# Mutating a minibinder against kinesin light chain

The target is kinesin light chain from Petrosaviidae, possibly a single domain of it.

Target sequence: MSKDPKDQSVLMLHLAVTLYHLRQDEEAEKLALEVVQVREESFGKKSLPVGEALDCLVSIQTRLEREDSGILANLKRILSIQEELGCRNEEILTTLKKLLFYVNKMGLKDEKPALQRRLHYLKTRLKQRIPV

Starting binder sequence: MSKEEMAEQLFELIKKIFESIKELYEEMKEEGLFDDEEEKKEFLSLIFFFAEAVLLFLNTVKISDDMEKQLVEILREVDSIIDEVEFN

Structure prediction before any mutation:
Amino acid sequence: MSKDPKDQSVLMLHLAVTLYHLRQDEEAEKLALEVVQVREESFGKKSLPVGEALDCLVSIQTRLEREDSGILANLKRILSIQEELGCRNEEILTTLKKLLFYVNKMGLKDEKPALQRRLHYLKTRLKQRIPV
Amino acid sequence: MSKEEMAEQLFELIKKIFESIKELYEEMKEEGLFDDEEEKKEFLSLIFFFAEAVLLFLNTVKISDDMEKQLVEILREVDSIIDEVEFN
């Protein structure tokens, strides 16, 4: 048996993703929640492994139509982790698009402009890679 | 929970998931869904991803000879399913 919690949580996450693709979403959610907990204890709450597990969990909970506010909170956690750890702009952009989707769905008009500005800024930075 | 008990629980989960994959395979085959390239691609992605989990278990968990034999047999069945899906 592997003694490394990271190895164990990698296997558990693989199985959660497999269950998700099999459309066994409630079982997938249960396992993904357990992965988040194991990784929080092993790597800390603001760690890349936790962010990865949360991203999987968000996908599952979105299809299960779980409470929007909980999904939004998890997306904000993912963004905070990505920004603190200096993740690639493409990954941050993906998270911002998901955040904007939920802010729109929930009618949070006060939060929308700031997210749109951050999204536009990152898109502009990514497009400026081609000199003429 | 002991590490041996966790290994047995993950082993039983892998077997349960494999039975679900085989049921999906038979349903998709019966419905002619492997003729649709997008459905075929999604199934292959699923079964390859599952195979990676089985390989990870085999490479990182100390297991009995009996568990190893069962997991290796699962991988052989996975290979057979992949061959049939790709070439039919």

Every structure and effect described here comes from computational prediction, not from measurement.

## L10→Y / L56→F

Binder L10, in helix 1, rests against target L11, and binder L56, in helix 2, meets target V10 and L11. What happens when both leucines become aromatic?

Result: The mutant ranks worse than its parent, the starting design. Y10 adds target M1, M12 and a hydrogen bond to Q8, while F56 adds target D7. The rings reach farther but may fit less comfortably.

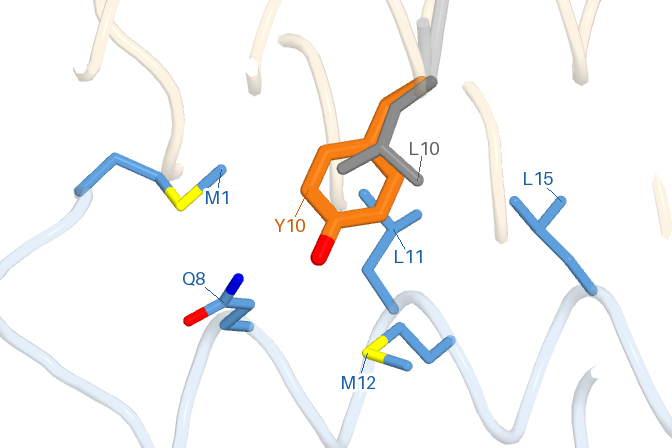
L10→Y beside target Q8, L11 and M12, with the old side chain gray, the new one orange and target residues blue. Each close-up shows one of several predicted models, with close polar atoms joined by dashes; the text follows the consensus of the predictions, so the two can differ.

## L46→N / F49→Q

In helix 2, binder L46 touches target T18 and L22, and binder F49 covers target H14 and V17. How do polar amides fare here?

Result: The modelled interaction gets weaker. N46 trades target L22 for H21, Q49 keeps the same partners, and binder L10 loses target L11. Reduced hydrophobic contact is a plausible cause.

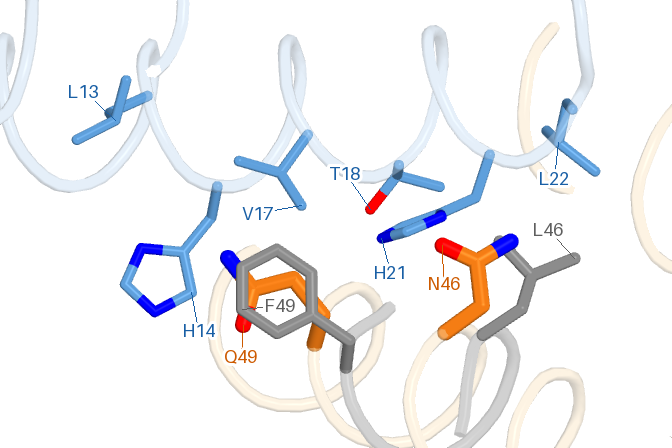
L46→N and F49→Q with target H14, V17, T18, H21 and L22.

## L46→R

What if binder L46 alone changes, placing a charged arginine where leucine meets target T18 and L22?

Result: This mutant comes out behind in the prediction. R46 lies against target H21 and hydrogen-bonds to its backbone, but leaves both former partners. The bond apparently cannot repay the lost nonpolar packing.

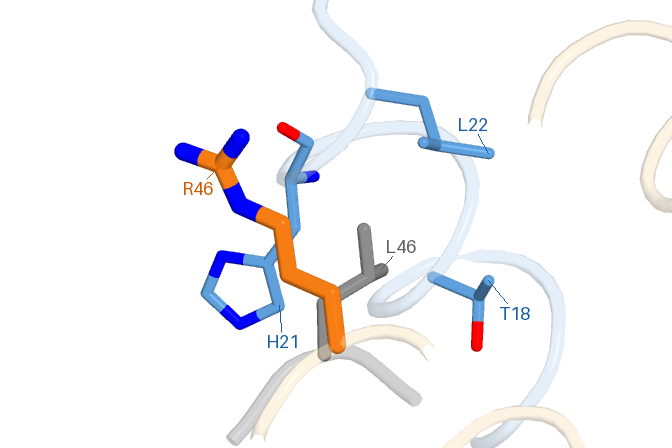
L46→R with target T18, H21 and L22.

## L46→I / A53→Y

Binder L46, against target T18 and L22, becomes its isomer. Binder A53, in helix 2 against target H14, gains a large ring. How does the interface respond?

Result: The predicted loss is large, and the binder can no longer be placed reliably. Tyrosine may overcrowd a space suited to alanine, though isoleucine could contribute too.

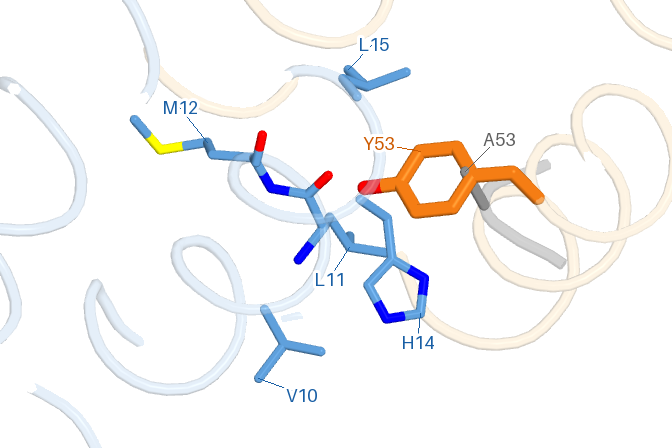
A53→Y near target L11, H14 and L15.

## L10→F / F50→Y

Binder L10 contacts target L11, and binder F50, in helix 2, contacts target T18. What comes of a ring at the first site and a hydroxyl at the second?

Result: The pair ranks worse. F10 spreads over target M1, L11 and M12, while Y50 stays on target T18. Either the added bulk or the added polarity could be responsible.

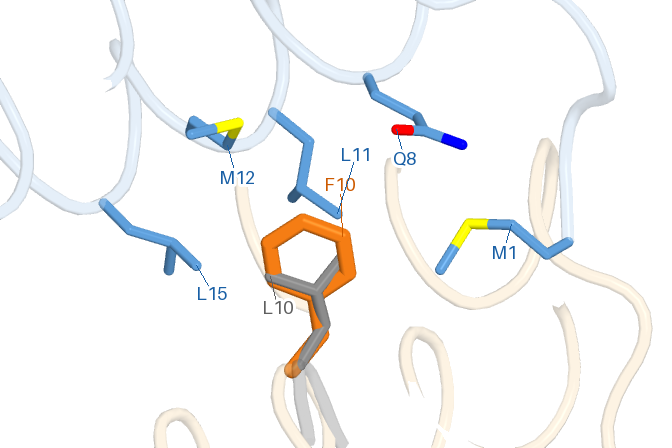
L10→F with target M1, L11 and M12.

## K3→M

Early in helix 1, binder K3 lies against the target's own K3. Does replacing it with uncharged methionine matter?

Result: The prediction is essentially unchanged, so the parent stays. M3 only grazes target D4 and Q8, suggesting that this position contributes little.

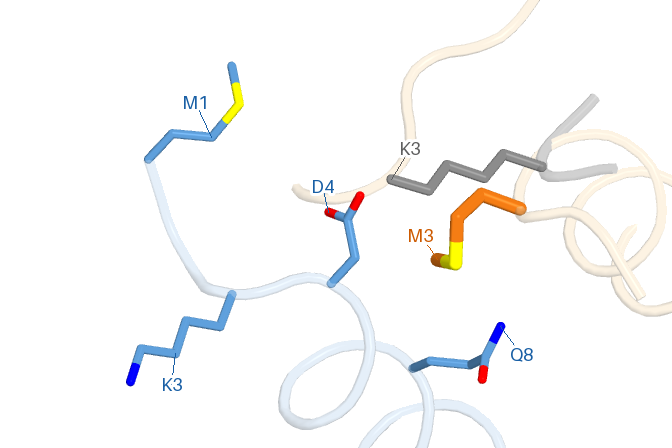
Binder K3→M with target K3, D4 and Q8.

## L10→A / A53→K

Binder L10 touches target L11, and binder A53 touches target H14. What follows when the first shrinks and the second becomes long and charged?

Result: The mutant falls far behind in the prediction, with no dependable binding arrangement. As with A53→Y, crowding at position 53 is plausible, but neither mutation is tested alone, and removing leucine may also be costly.

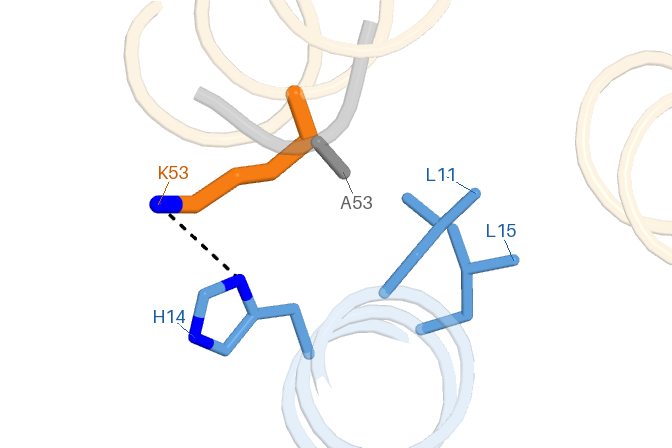
A53→K near target L11, H14 and L15.

## K3→L

What does a branched, nonpolar leucine do in place of binder K3, the neighbor of target K3?

Result: It ranks level with the parent and is not kept. L3 contacts target K3 and D4. Removing the positive charge again seems unimportant.

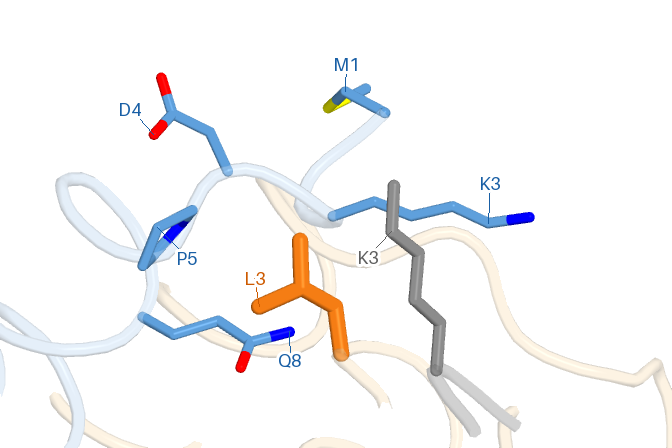
Binder K3→L with target K3 and D4.

## K16→R / F49→V

Binder K16, in helix 1, forms a salt bridge with target E27, while binder F49 sits on target H14 and V17. How do a different positive group and a smaller hydrophobic side chain compare?

Result: The mutant ranks better and becomes the parent. Both residues keep their partners, binder T60 gains target D7, and binder L10 loses target L11. Arginine may pair more favorably with glutamate, or valine may fit more easily; the contacts do not settle which.

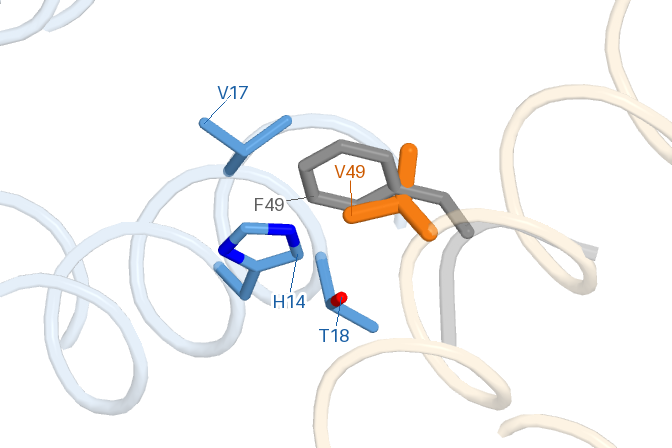
F49→V with target H14, V17 and T18.

## Q9→R

Binder Q9, in helix 1, has no lasting contact with the target. What changes with a longer, positive side chain?

Result: The modelled interaction gets stronger, and R9 is carried forward. It forms a salt bridge with target E34, which probably outweighs the nearby like charge of target K30. Binder L10 now meets target L11 and M12, and binder R16 adds a hydrogen bond to target Q24.

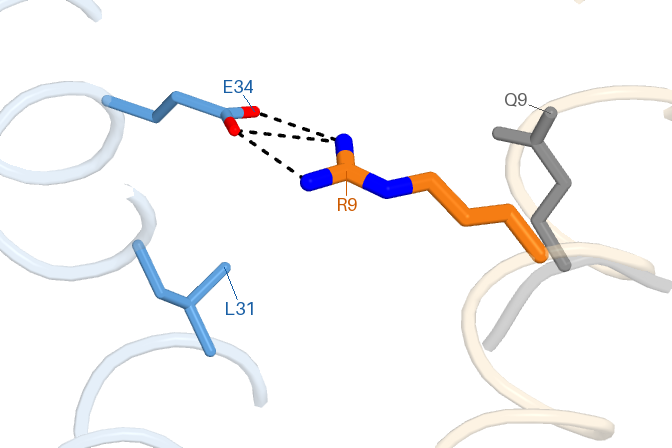
Q9→R with target L31 and E34.

## L10→Y / N59→A

In this parent, binder L10 lies against target L11 and M12, while binder N59, in helix 2, has no regular partner. What do tyrosine and alanine bring?

Result: They bring a predicted loss. Y10 keeps both contacts and hydrogen-bonds to target Q8, and A59 remains unengaged. Binder I14 loses target L15 and binder R16 loses its bond to target Q24, so the ring may displace helix 1.

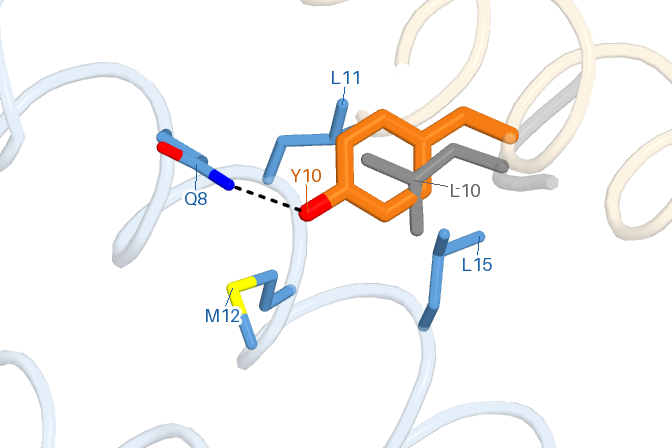
L10→Y with target Q8, L11, M12 and L15.

## L10→Y / V49→I

Binder L10 touches target L11 and M12, and binder V49 touches target H14 and V17. What if tyrosine at 10 comes with a slightly larger residue at 49?

Result: The combination ranks worse. Both positions retain their neighbors, but binder I14 again leaves target L15, and the bond from binder R16 to target Q24 disappears. The repeated pattern points toward the shared tyrosine.

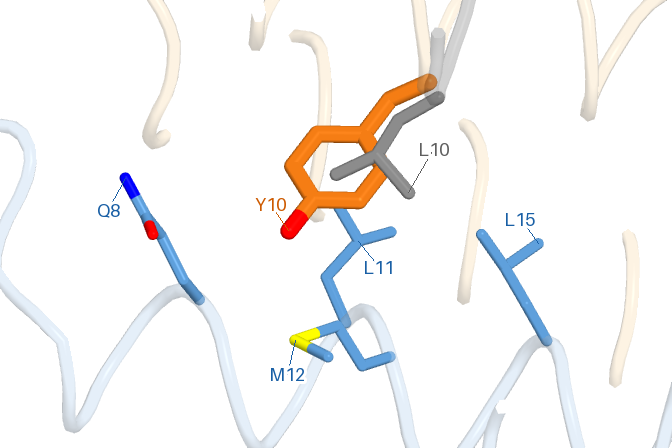
L10→Y among target Q8, L11, M12 and L15.

## M6→A / F57→Y

Binder M6, in helix 1, now only brushes target Q8 and E34. Binder F57, in helix 2, leans on target L11. What is the effect of trimming one and adding a hydroxyl to the other?

Result: The ranking hardly moves, and the parent is retained. A6 skims target Q8 and Y57 stays on target L11, presumably preserving the contact that matters.

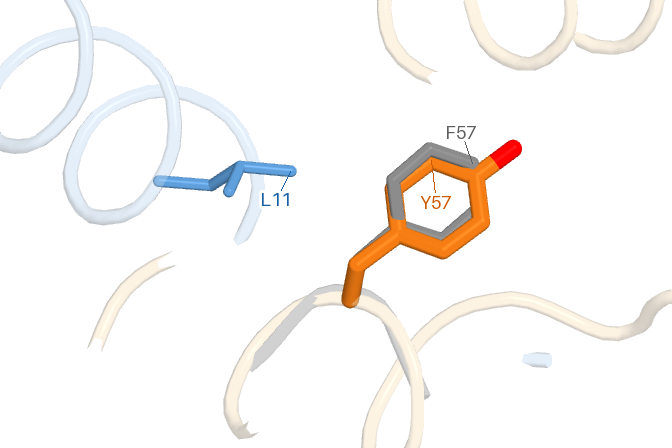
F57→Y with target L11.

## I17→F / F57→V

Binder I17, in helix 1, nestles against target L15 and L19, while binder F57 meets target L11. What happens when position 17 gains a ring and position 57 gives one up?

Result: The mutant ranks far worse, and its placement on the target is uncertain. Crowding at 17, a gap at 57, or both could explain this.

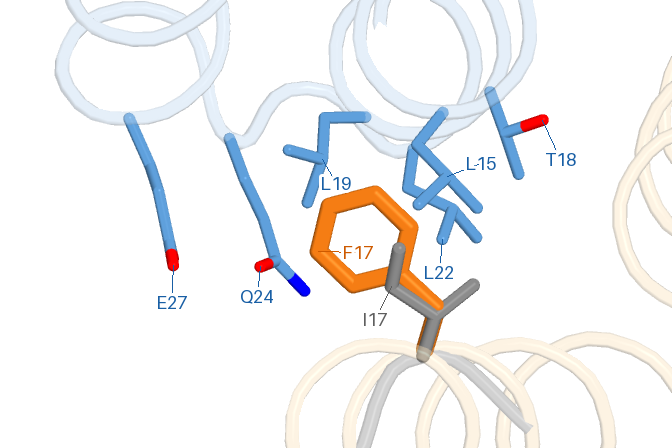
I17→F, laid onto the parent's pose, near target L15, T18, L19 and L22.

## L10→Y

How does tyrosine fare as the only mutation, replacing binder L10 against target L11 and M12?

Result: The modelled interaction weakens, this time through tyrosine alone. Y10 keeps both partners and adds target M1 and a hydrogen bond to target Q8, but binder I14 and I17 both lose target L15. An aromatic ring here appears to fit less well than leucine, despite its extra contacts.

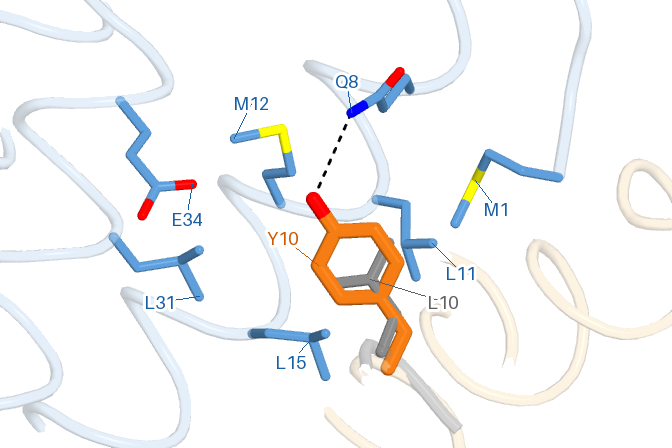
L10→Y with target M1, Q8, L11, M12 and L15.

## K3→Y / E52→Q

Binder K3 adjoins target K3, and binder E52, in helix 2, hydrogen-bonds to target H14. What comes of removing both binder charges?

Result: There is no clear predicted gain or loss, so neither mutation is kept. Y3 contacts target S2 and K3, Q52 scarcely reaches target H14, and binder R16 loses its bond to target Q24. These hydrogen bonds may be minor, or the new packing may offset their loss.

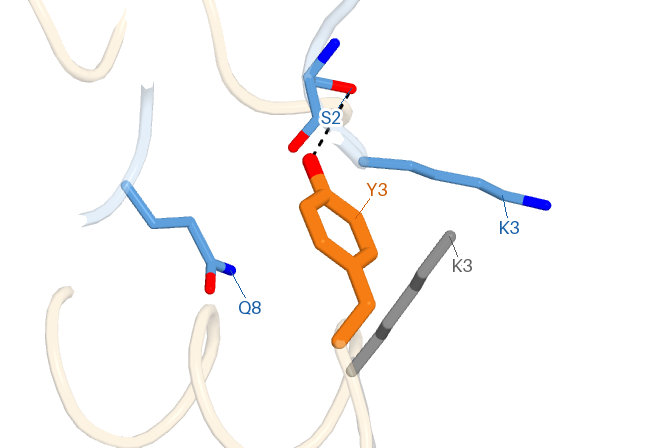
Binder K3→Y with target S2, K3 and Q8.

## R16→K / V49→F

Binder R16 engages target Q24 and E27, and binder V49 touches target H14 and V17. With binder R9 in place, what does restoring the starting residues do?

Result: The reversal comes out behind in the prediction. K16 holds no steady contact, while F49 keeps the same partners. Binder L46 loses target H21, and binder E52 loses its bond to target H14. Arginine's reach may matter, but its effect remains entangled with that of valine.

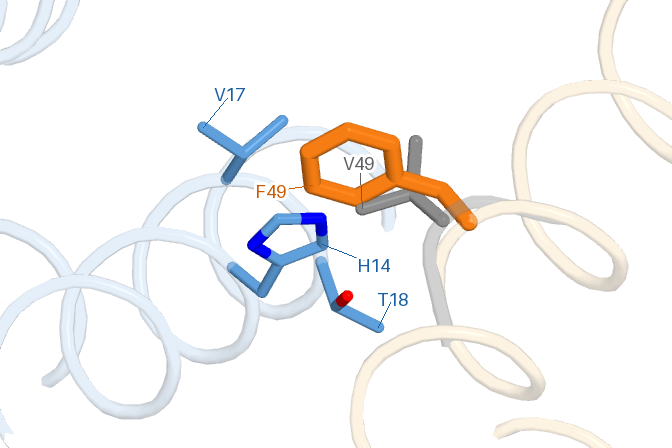
V49→F with target H14, V17 and T18.

## I17→L / N59→A

Binder I17 contacts target L15 and L19, while binder N59 has no stable partner. What follows from moving the branch point at 17 and shortening 59?

Result: The mutant comes out ahead in the prediction, and both mutations are kept. L17 meets target T18, L19 and L22, and binder L10 gains target L15. Leucine's shape may suit this surface better, although A59, still without a steady contact, could help by stabilizing its helix.

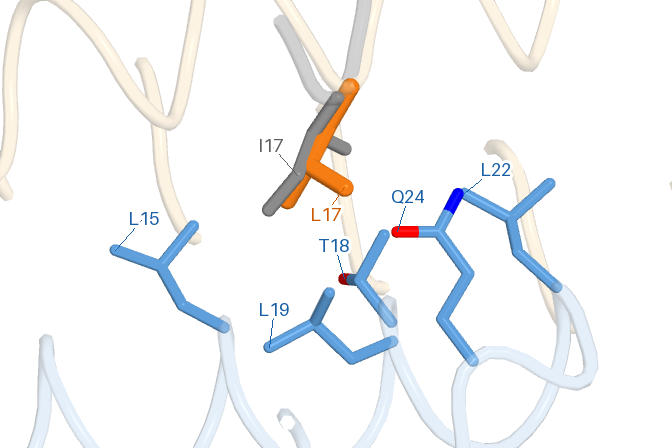
I17→L with target L15, T18, L19 and L22.

## Q9→R / K16→R / I17→L / F49→V / N59→A

The best design overall carries these mutations. It ranks far better than the start, and its interface is predicted with confidence.

Final binder sequence: MSKEEMAERLFELIKRLFESIKELYEEMKEEGLFDDEEEKKEFLSLIFVFAEAVLLFLATVKISDDMEKQLVEILREVDSIIDEVEFN

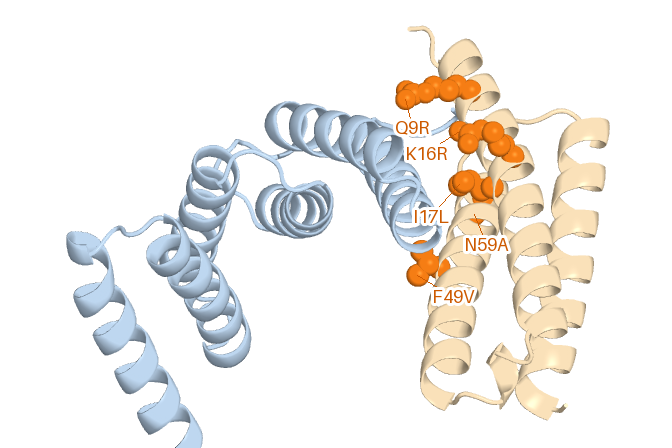
The final complex, with the target pale blue, the binder pale orange and side chains that differ from the start as orange spheres.

## What this target wants from a binder

The predictions favor a hydrophobic face along the target helix running from L11 to L22. Binder helix 1 supplies L10, L13, I14, L17 and I21, and helix 2 supplies L46, V49, F50, A53, L56 and F57. The preferred designs use aliphatic side chains at binder positions 10, 17, 46 and 49, and keep 53 small.

Beside that face, the predictions favor arginines that reach acidic residues: binder R9 with target E34, and binder R16 with target E27 and the neighboring Q24. Binder position 3 tolerates varied side chains, and alanine at 6 with tyrosine at 57 makes little difference.

The clearest mutations to avoid are L10→Y and L46→R, each a predicted loss on its own despite a new hydrogen bond. Large residues at binder position 53, and I17→F / F57→V, accompany the largest predicted losses, though that evidence comes only from paired mutations.